Reading a minibinder interface, one variant at a time

A tryptophan on a beta strand is the landmark of this site on a DUF3224 domain-containing protein from Streptomyces. Aromatic and aliphatic side chains keep it company, while nearby strands and loops carry many acidic residues.

Target sequence: MASASRTTTAAFTGVSWDEKDVSGSAPGPRLARASVVNDYTGGIEAKGAACAYTLTYVTEVSGVFSGMERLDGSLDGRPGTFVVHQDGSFDEEGVIRCTFTVVPGSGTDGLAGLTGKGGYEVRPGEQRVEVTFTYELD

Starting minibinder, 80 residues: MKLIKEELVAKNGSIKEIVLAILKALRKYNKGKAEIRATFKDGSERSIIVELGEDRSHGFELRMFLAGNNVVEVRVFIFD

Structure prediction before any mutation:
């Protein structure tokens, strides 16, 4: 059952963050990993979403990251799970940018066949971070 | 946890300046924990706890912790 593309928004809040250097050390350029847990509300509802990042610090305050996050809950009221592949950056001006894509085949239950893309951008001084997600269900 | 140091590390400033100031304070310690407490322009206050160590960078965590807000003040509390 193909359906039209839909767009929703959500917000997330960090629950836990465990980050450790993998190669190299601060303050120099280095590779690190982080195990993160987030809660999502809004169009995406998911408690305890597990996220794993690999990141490179280019400076102490800037770099790039890539990761996977498994969301278990619902998407616009449809129950299920799915995984997103994230890519992003954090720069010296304080801007964080992230885009993500649903890992093909990762959707379960009401989210079987889910495809989609999304992202967020956070600038210094902004009070709110919204994730925008545009998706299709087959 | 036993508090061994409390330090005002930043008062206003760019995100870069604030994160660097926090990292400078944390870098003095190779074990234990720290609470990083931020006060924001809207009057709200949030904190996180981090593990201290030579293999701990914290930069991305701090950027996500401080994202989307104007930071007015940061205090660091070091625990044994």
């Amino acid at each position: 059952m193909a359906s039209a593309s839909r767009t929703t928004t959500a917000a997330f809040t960090g629950v836990s963050w465990d980050e450790k250097d993998v190669s190299g050390s601060a303050p120099g350029p280095r590779l690190a990993r982080a195990s993160v847990v987030n809660d999502y509300t809004g169009g995406i509802e998911a408690k305890g979403a597990a996220c794993a990042y690999t990141l490179t610090y280019v400076t102490e305050v800037s770099g790039v990251f890539s990761g996977m996050e498994r969301l278990d809950g619902s998407l616009d009221g449809r129950p299920g799970t799915f995984v997103v592949h994230q890519d992003g950056s954090f720069d010296e001006e304080g801007v964080i940018r992230c885009t993500f894509t649903v890992v093909p085949g990762s959707g379960t239950d009401g989210l079987a066949g889910l495809t989609g893309k999304g992202g967020y951008e956070v600038r210094p001084g902004e009070q709110r971070v919204e994730v925008t997600f545009t998706y299709e269900l087959d | 946890m036993k508090l061994i140091k409390e330090e005002l590390v930043a008062k206003n400033g760019s995100i870069k300046e604030i994160v660097l100031a926090i990292l400078k304070a944390l870098r003095k310690y190779n074990k234990g924990k720290a609470e990083i407490r931020a006060t924001f322009k809207d009057g709200s206050e949030r904190s996180i706890i981090v593990e201290l160590g030579e293999d701990r960078s914290h930069g991305f965590e701090l950027r996500m912790f401080l994202a989307g807000n104007n930071v007015v003040e940061v205090r660091v509390f070091i625990f044994d």

All structures here are computed, and every verdict on binding is a prediction from the score of a modeled interface, with nothing measured.

In the starting model, binder helix 1 lies against the target loops around V61 and E92. Binder loop residues 55 to 57 meet the target strand from D18 to D21, helix 2 faces target W17 and its hydrophobic neighbors, and the next loop reaches target E126 and Q127. Each variant is made from the running best, initially this design, and compared with it.

Problem: What does V19->L, in binder helix 1, do?

Solution: It comes out behind in the prediction. Either side chain rests against target V61, so the extra bulk finds no new partner. Contacts also shift in the binder's loop, where D55 loses its salt bridge to target K20, but the cause of the decline is unclear.

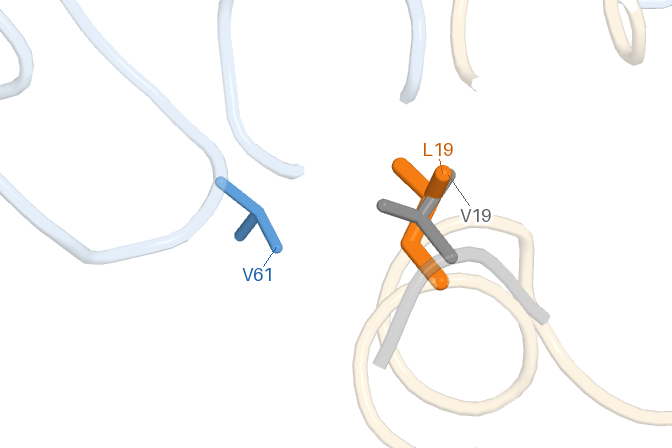
Binder V19->L beside target V61, with the old side chain gray, the new one orange and the target blue. These views use one predicted model apiece and draw its polar contacts as dashes; the text counts only contacts that most of the models share.

Problem: How does G13->L fare in the binder loop before helix 1?

Solution: It is inferior by the score. Neither residue makes steady contact with the target, yet binder E61 and G68 lose backbone hydrogen bonds. Glycine may allow a loop shape that leucine disfavors.

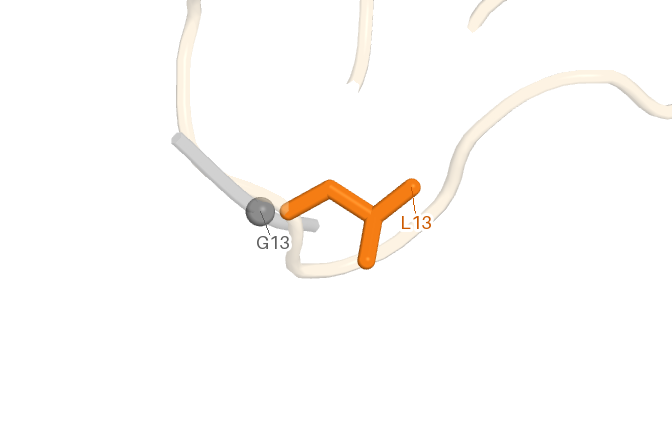
Binder G13->L, with no target residue near enough to draw.

Problem: What follows from R56->N in the binder loop before helix 2?

Solution: It is predicted to diminish binding sharply. Arginine forms a salt bridge with target D18 and a hydrogen bond to the backbone of target E19. The asparagine variant cannot be placed reliably on the target, so whether losing these bonds is the cause remains open.

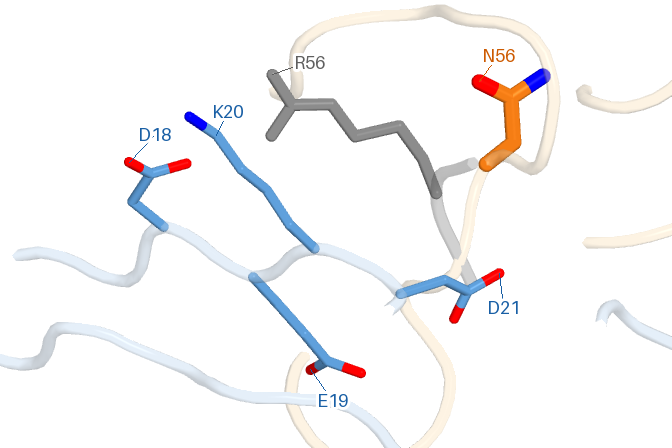
Binder R56->N with target D18, E19, K20 and D21.

Problem: What happens when the binder takes E54->H in that loop and F60->W in helix 2?

Solution: The pair falls far behind in the prediction, with no trustworthy bound arrangement. E54 only grazes target D21, whereas F60 nestles among target W17, Y53, L55, Y57, F65 and F90. Tryptophan may be too large for this pocket, though the two substitutions are not separated.

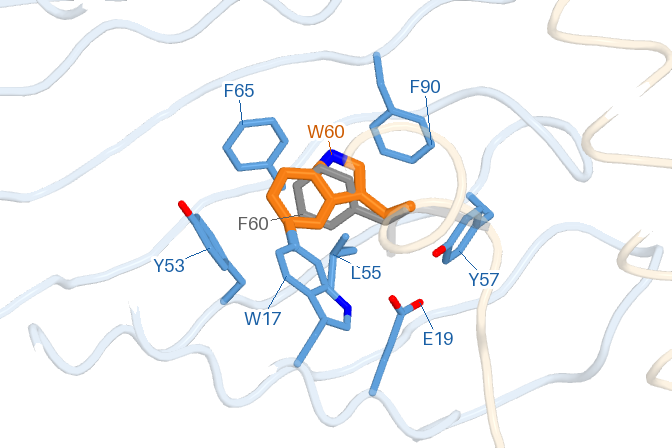
Binder F60->W among target W17, Y53, L55, Y57, F65 and F90.

Problem: And if F60->H is paired with N70->Q, in the binder loop after helix 2?

Solution: This is predicted to be severely damaging, and the modeled complex is again uncertain. N70 merely brushes target P124 and G125. Suspicion therefore falls on putting a polar histidine in the hydrophobic pocket, although glutamine may contribute.

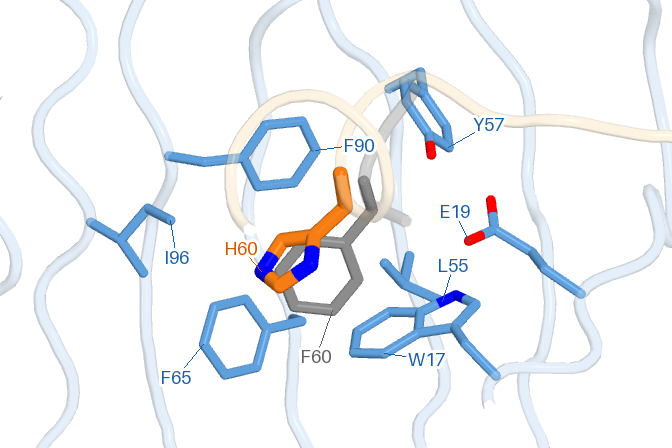
Binder F60->H among target W17, L55, Y57, F65, F90 and I96.

Problem: What comes of turning two binder acids into amides, D42->N in a loop and E61->Q in helix 2?

Solution: The variant comes out ahead in the prediction and becomes the running best. Q61 still leans on target W17 and, although this model lacks the backbone hydrogen bond to target E19, no longer puts a negative charge beside that glutamate. Position 42 stays at the fringe, near target Q127. Relief of repulsion is a plausible explanation, but neither substitution is tested alone.

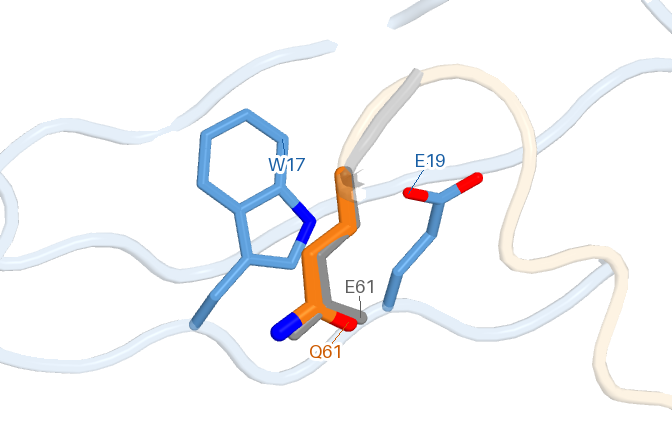
Binder E61->Q with target W17 and E19.

Problem: Does K2->R, near the binder's amino terminus, matter?

Solution: The prediction is essentially unchanged. Neither residue steadily engages the target, and a new contact between binder L23 and target E60 brings no clear benefit. K2 stays.

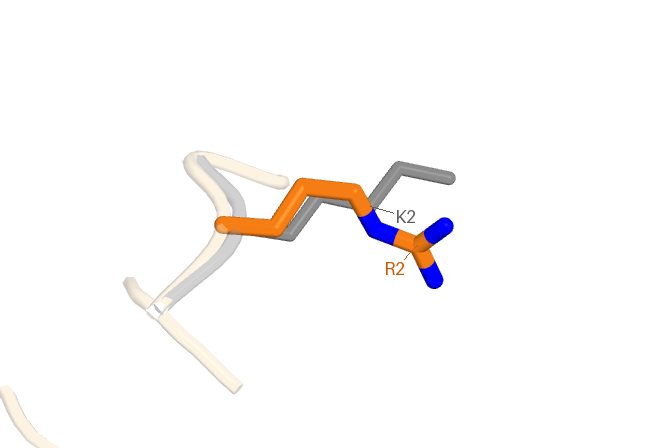
Binder K2->R, with no target residue within drawing range.

Problem: What is the effect of H58->L, just before binder helix 2?

Solution: It is far inferior by the score. Both residues only skim target E19 and Y57, so direct contacts explain little. Binder R56 and R63 lose hydrogen bonds to the backbone of target E19 and G94, respectively, which suggests that histidine helps position its neighbors.

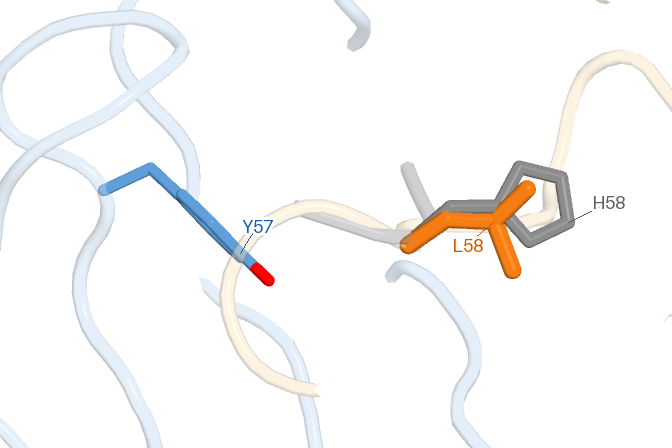
Binder H58->L next to target Y57.

Problem: How does the binder respond to R56->F together with F60->Y?

Solution: Predicted binding is greatly diminished, and no dependable complex emerges. Phenylalanine cannot reproduce the salt bridge to target D18, and tyrosine adds a hydroxyl to the ring that occupies the hydrophobic pocket. Burying that polar group could be costly, but this pair cannot establish it.

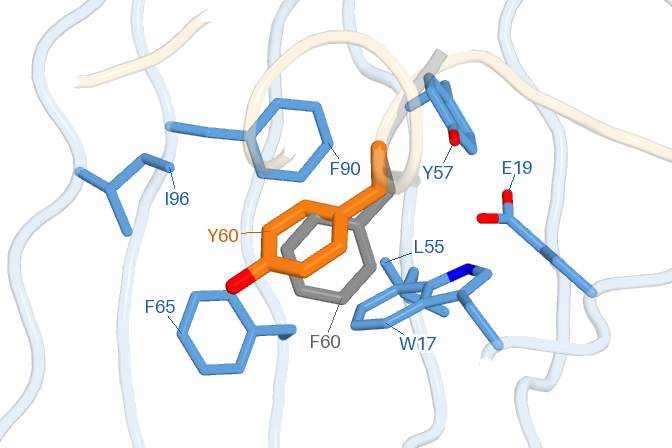
Binder F60->Y among target W17, L55, Y57, F65, F90 and I96.

Problem: What about binder R56->Y alone?

Solution: It is predicted to be tolerated, leaving the running best in place. Tyrosine gives up the salt bridge to target D18 and lies against target K20, while binder S57 gains a backbone hydrogen bond with target E19. The salt bridge thus seems dispensable when other contacts compensate.

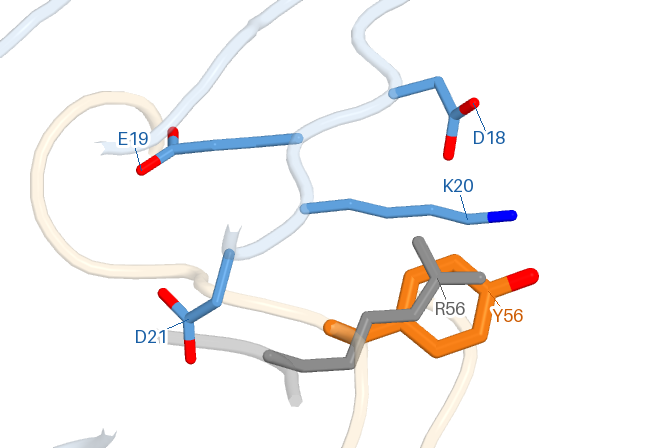
Binder R56->Y with target D18, E19, K20 and D21.

Problem: Where does F60->L, by itself, leave the binder?

Solution: Behind the running best in the prediction. Leucine still touches target W17, L55, F65 and F90, but no longer packs against Y53 or Y57, and binder M64 loses target F12. The smaller side chain probably fills the pocket less completely.

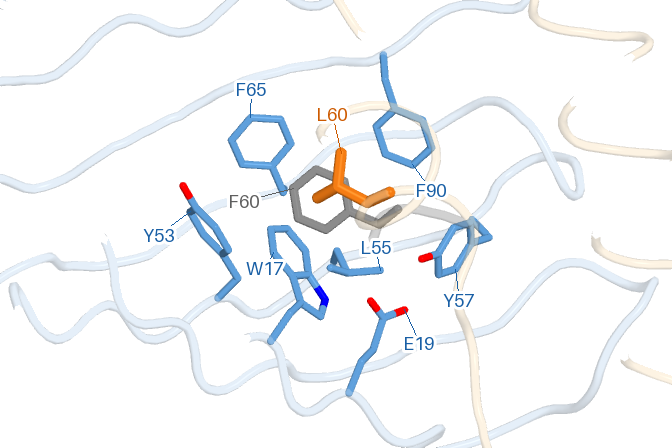
Binder F60->L among target W17, Y53, L55, Y57, F65 and F90.

Problem: What does exchanging one basic binder residue for another, R56->K, do?

Solution: It is predicted to boost binding and is carried forward. Lysine keeps the salt bridge to target D18, remains near the like-charged K20, and drops the hydrogen bond to the E19 backbone. Binder S57 now packs against and hydrogen bonds with target E19, including backbone to backbone. Lysine may let the loop settle along the strand while preserving the charge pair.

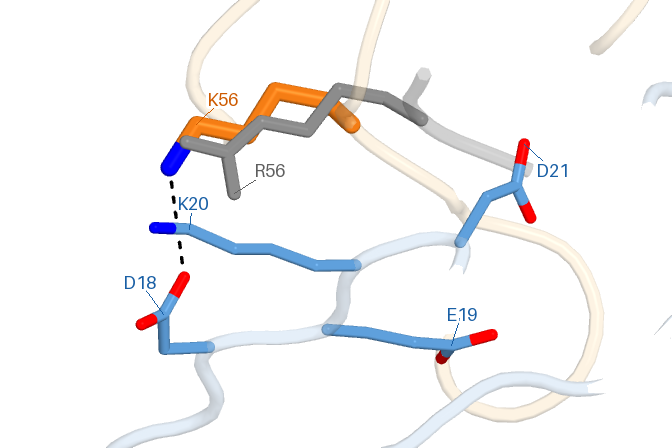
Binder R56->K with target D18, E19, K20 and D21.

Problem: How do I4->L in binder strand 1, R63->H in helix 2 and N70->L in the following loop fare together?

Solution: The variant is superior by the score and becomes the running best. Position 4 has no stable target contact either way. H63 keeps arginine's hydrogen bonds to the backbone of target V61 and D91 and its contact with F90, lets go of G94 and V95, and adds packing against V61. L70 now rests on target P124 and G125, while binder K16 and G68 gain backbone hydrogen bonds with target E92 and G125, respectively. A closer fit to these loops may explain the gain, which belongs to the substitutions as a group.

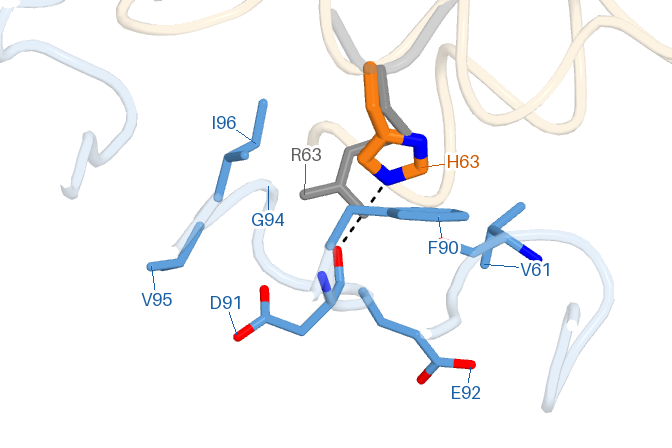
Binder R63->H with target V61, F90, D91, G94 and V95.

Problem: What results from combining D55->V, in the binder loop before helix 2, with F60->L?

Solution: The combination is predicted to be very damaging. V55 loses the backbone hydrogen bond that D55 makes with target D21, and binder S57 loses its own with target E19. L60 no longer reaches target Y53 or L55. Strand pairing and pocket filling appear to suffer together.

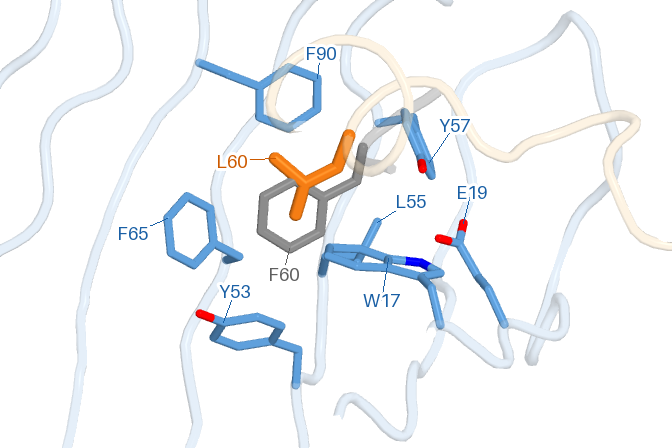
Binder F60->L with target W17, E19, Y53, L55, F65 and F90.

Problem: What if the binder gains positive charges through L20->K in helix 1 and S57->R in the loop?

Solution: It comes out behind in the prediction. The lysine keeps leucine's contact with target V61 but loses E60. R57 forms a salt bridge with target D21, yet gives up serine's hydrogen bond to target R30 and brings a like charge close to it. Binder D55 also loses its backbone bond to target D21. These costs may outweigh the new charge pair.

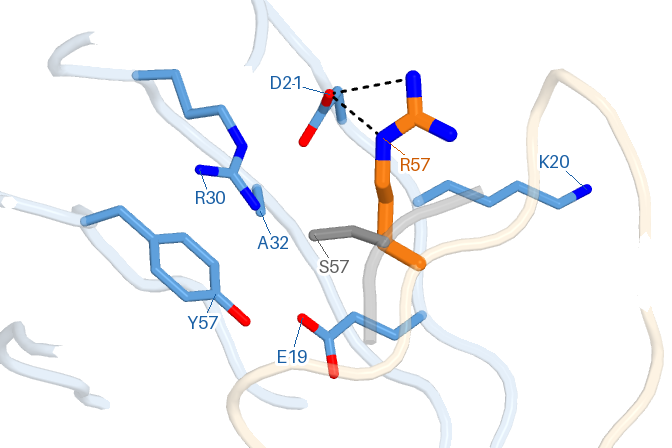
Binder S57->R with target E19, K20, D21 and R30.

Problem: How does G68->S play out in the binder loop after helix 2?

Solution: It is predicted to diminish binding. Glycine makes backbone hydrogen bonds with target G125, E126 and Q127, whereas serine hardly meets that loop. Even a small side chain may prevent the necessary close approach or backbone shape.

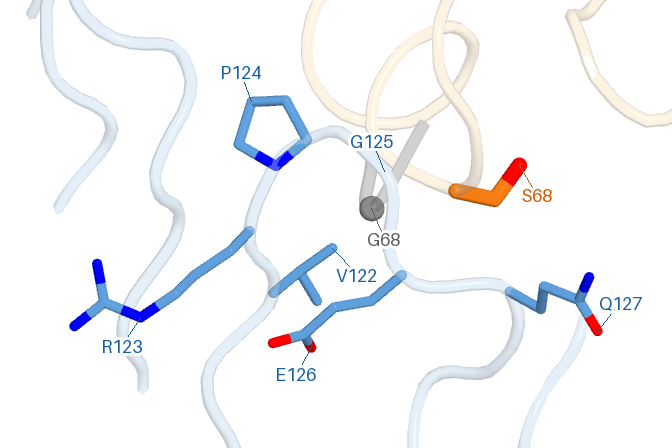
Binder G68->S beside the target stretch from V122 to Q127.

Problem: What is the joint effect of binder N42->H, F60->Y and Q61->H?

Solution: The variant is markedly inferior by the score. Y60 and H61 keep their predecessors' partners, and H42 loses only a glancing touch with target Q127, so local contacts do not explain the size of the drop. Binder K16 and G68 do lose backbone bonds to target E92 and G125. A buried tyrosine hydroxyl is again a possible, unisolated cause.

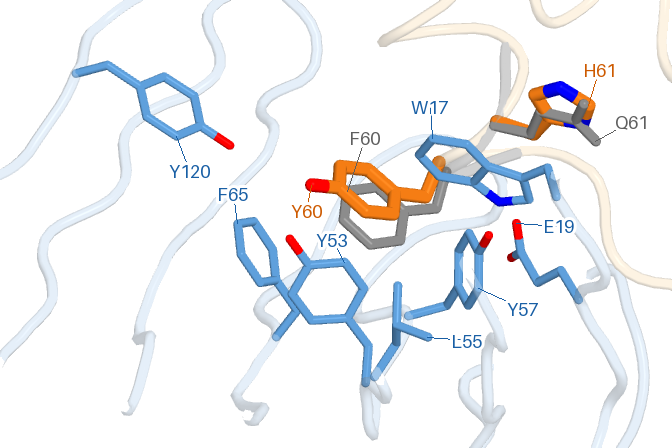
Binder F60->Y and Q61->H with target W17, E19, Y53, L55, Y57, F65 and Y120.

Problem: What do I15->V in binder helix 1 and the loop substitutions N42->D and K56->F add up to?

Solution: They come out about level in the prediction and are not kept. Valine touches target E93 and G94 as isoleucine does, and position 42 stays peripheral. F56 trades the salt bridge with target D18 for packing against target K20, much as tyrosine does.

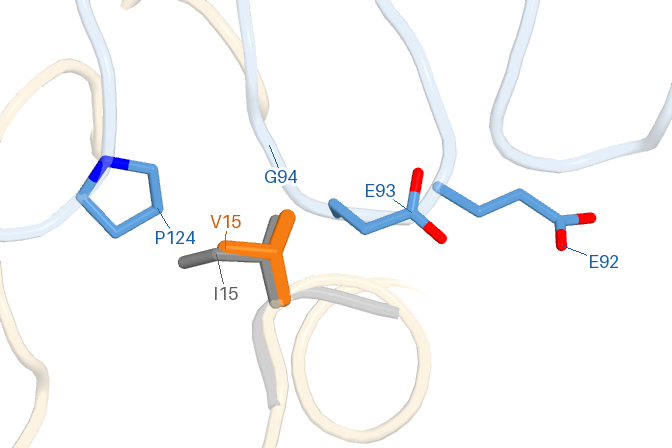
Binder I15->V with target E92, E93, G94 and P124.

The best design overall carries I4->L, D42->N, R56->K, E61->Q, R63->H and N70->L. It comes out far ahead of the start in the prediction, with a confidently modeled interface.

Final sequence: MKLLKEELVAKNGSIKEIVLAILKALRKYNKGKAEIRATFKNGSERSIIVELGEDKSHGFQLHMFLAGNLVVEVRVFIFD

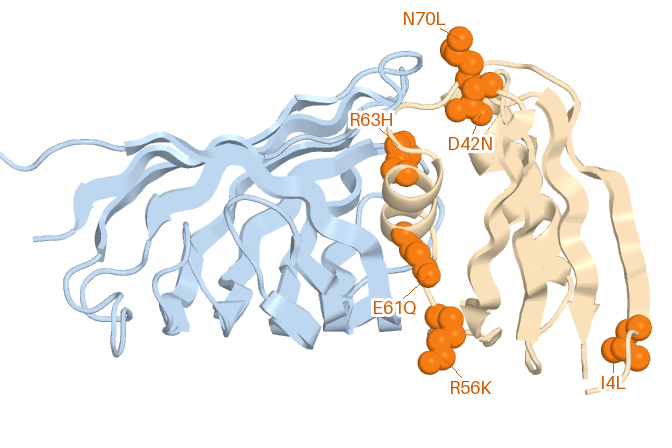
The whole final complex, with the target pale blue, the binder pale orange and side chains that differ from the start as orange spheres.

At the center of the interface, the predictions favor phenylalanine at binder position 60, in the pocket around target W17, with binder M64 packing alongside. Leucine is inferior there, and tryptophan, histidine and tyrosine appear only in combinations that fall far behind. Next door, a neutral glutamine at 61 seems to suit target E19 better than an acid.

Along the target strand from D18 to D21, the favored binder loop keeps backbone pairing through D55 and a small, polar S57, and retains H58. Lysine does best at 56, where aromatic residues are tolerated and asparagine is strongly disfavored. Against the target loops, the predictions favor binder G68 and, as part of a joint change, H63 and a hydrophobic L70. Helix 1 adds nonpolar packing, plus salt bridges from binder K16 and R27 to target E92 and E60.

The models advise against replacing the binder's glycines at 13 and 68, putting leucine at 19 or 58, and adding positive charges at 20 and 57 together. A binder residue with little target contact can still matter to predicted binding.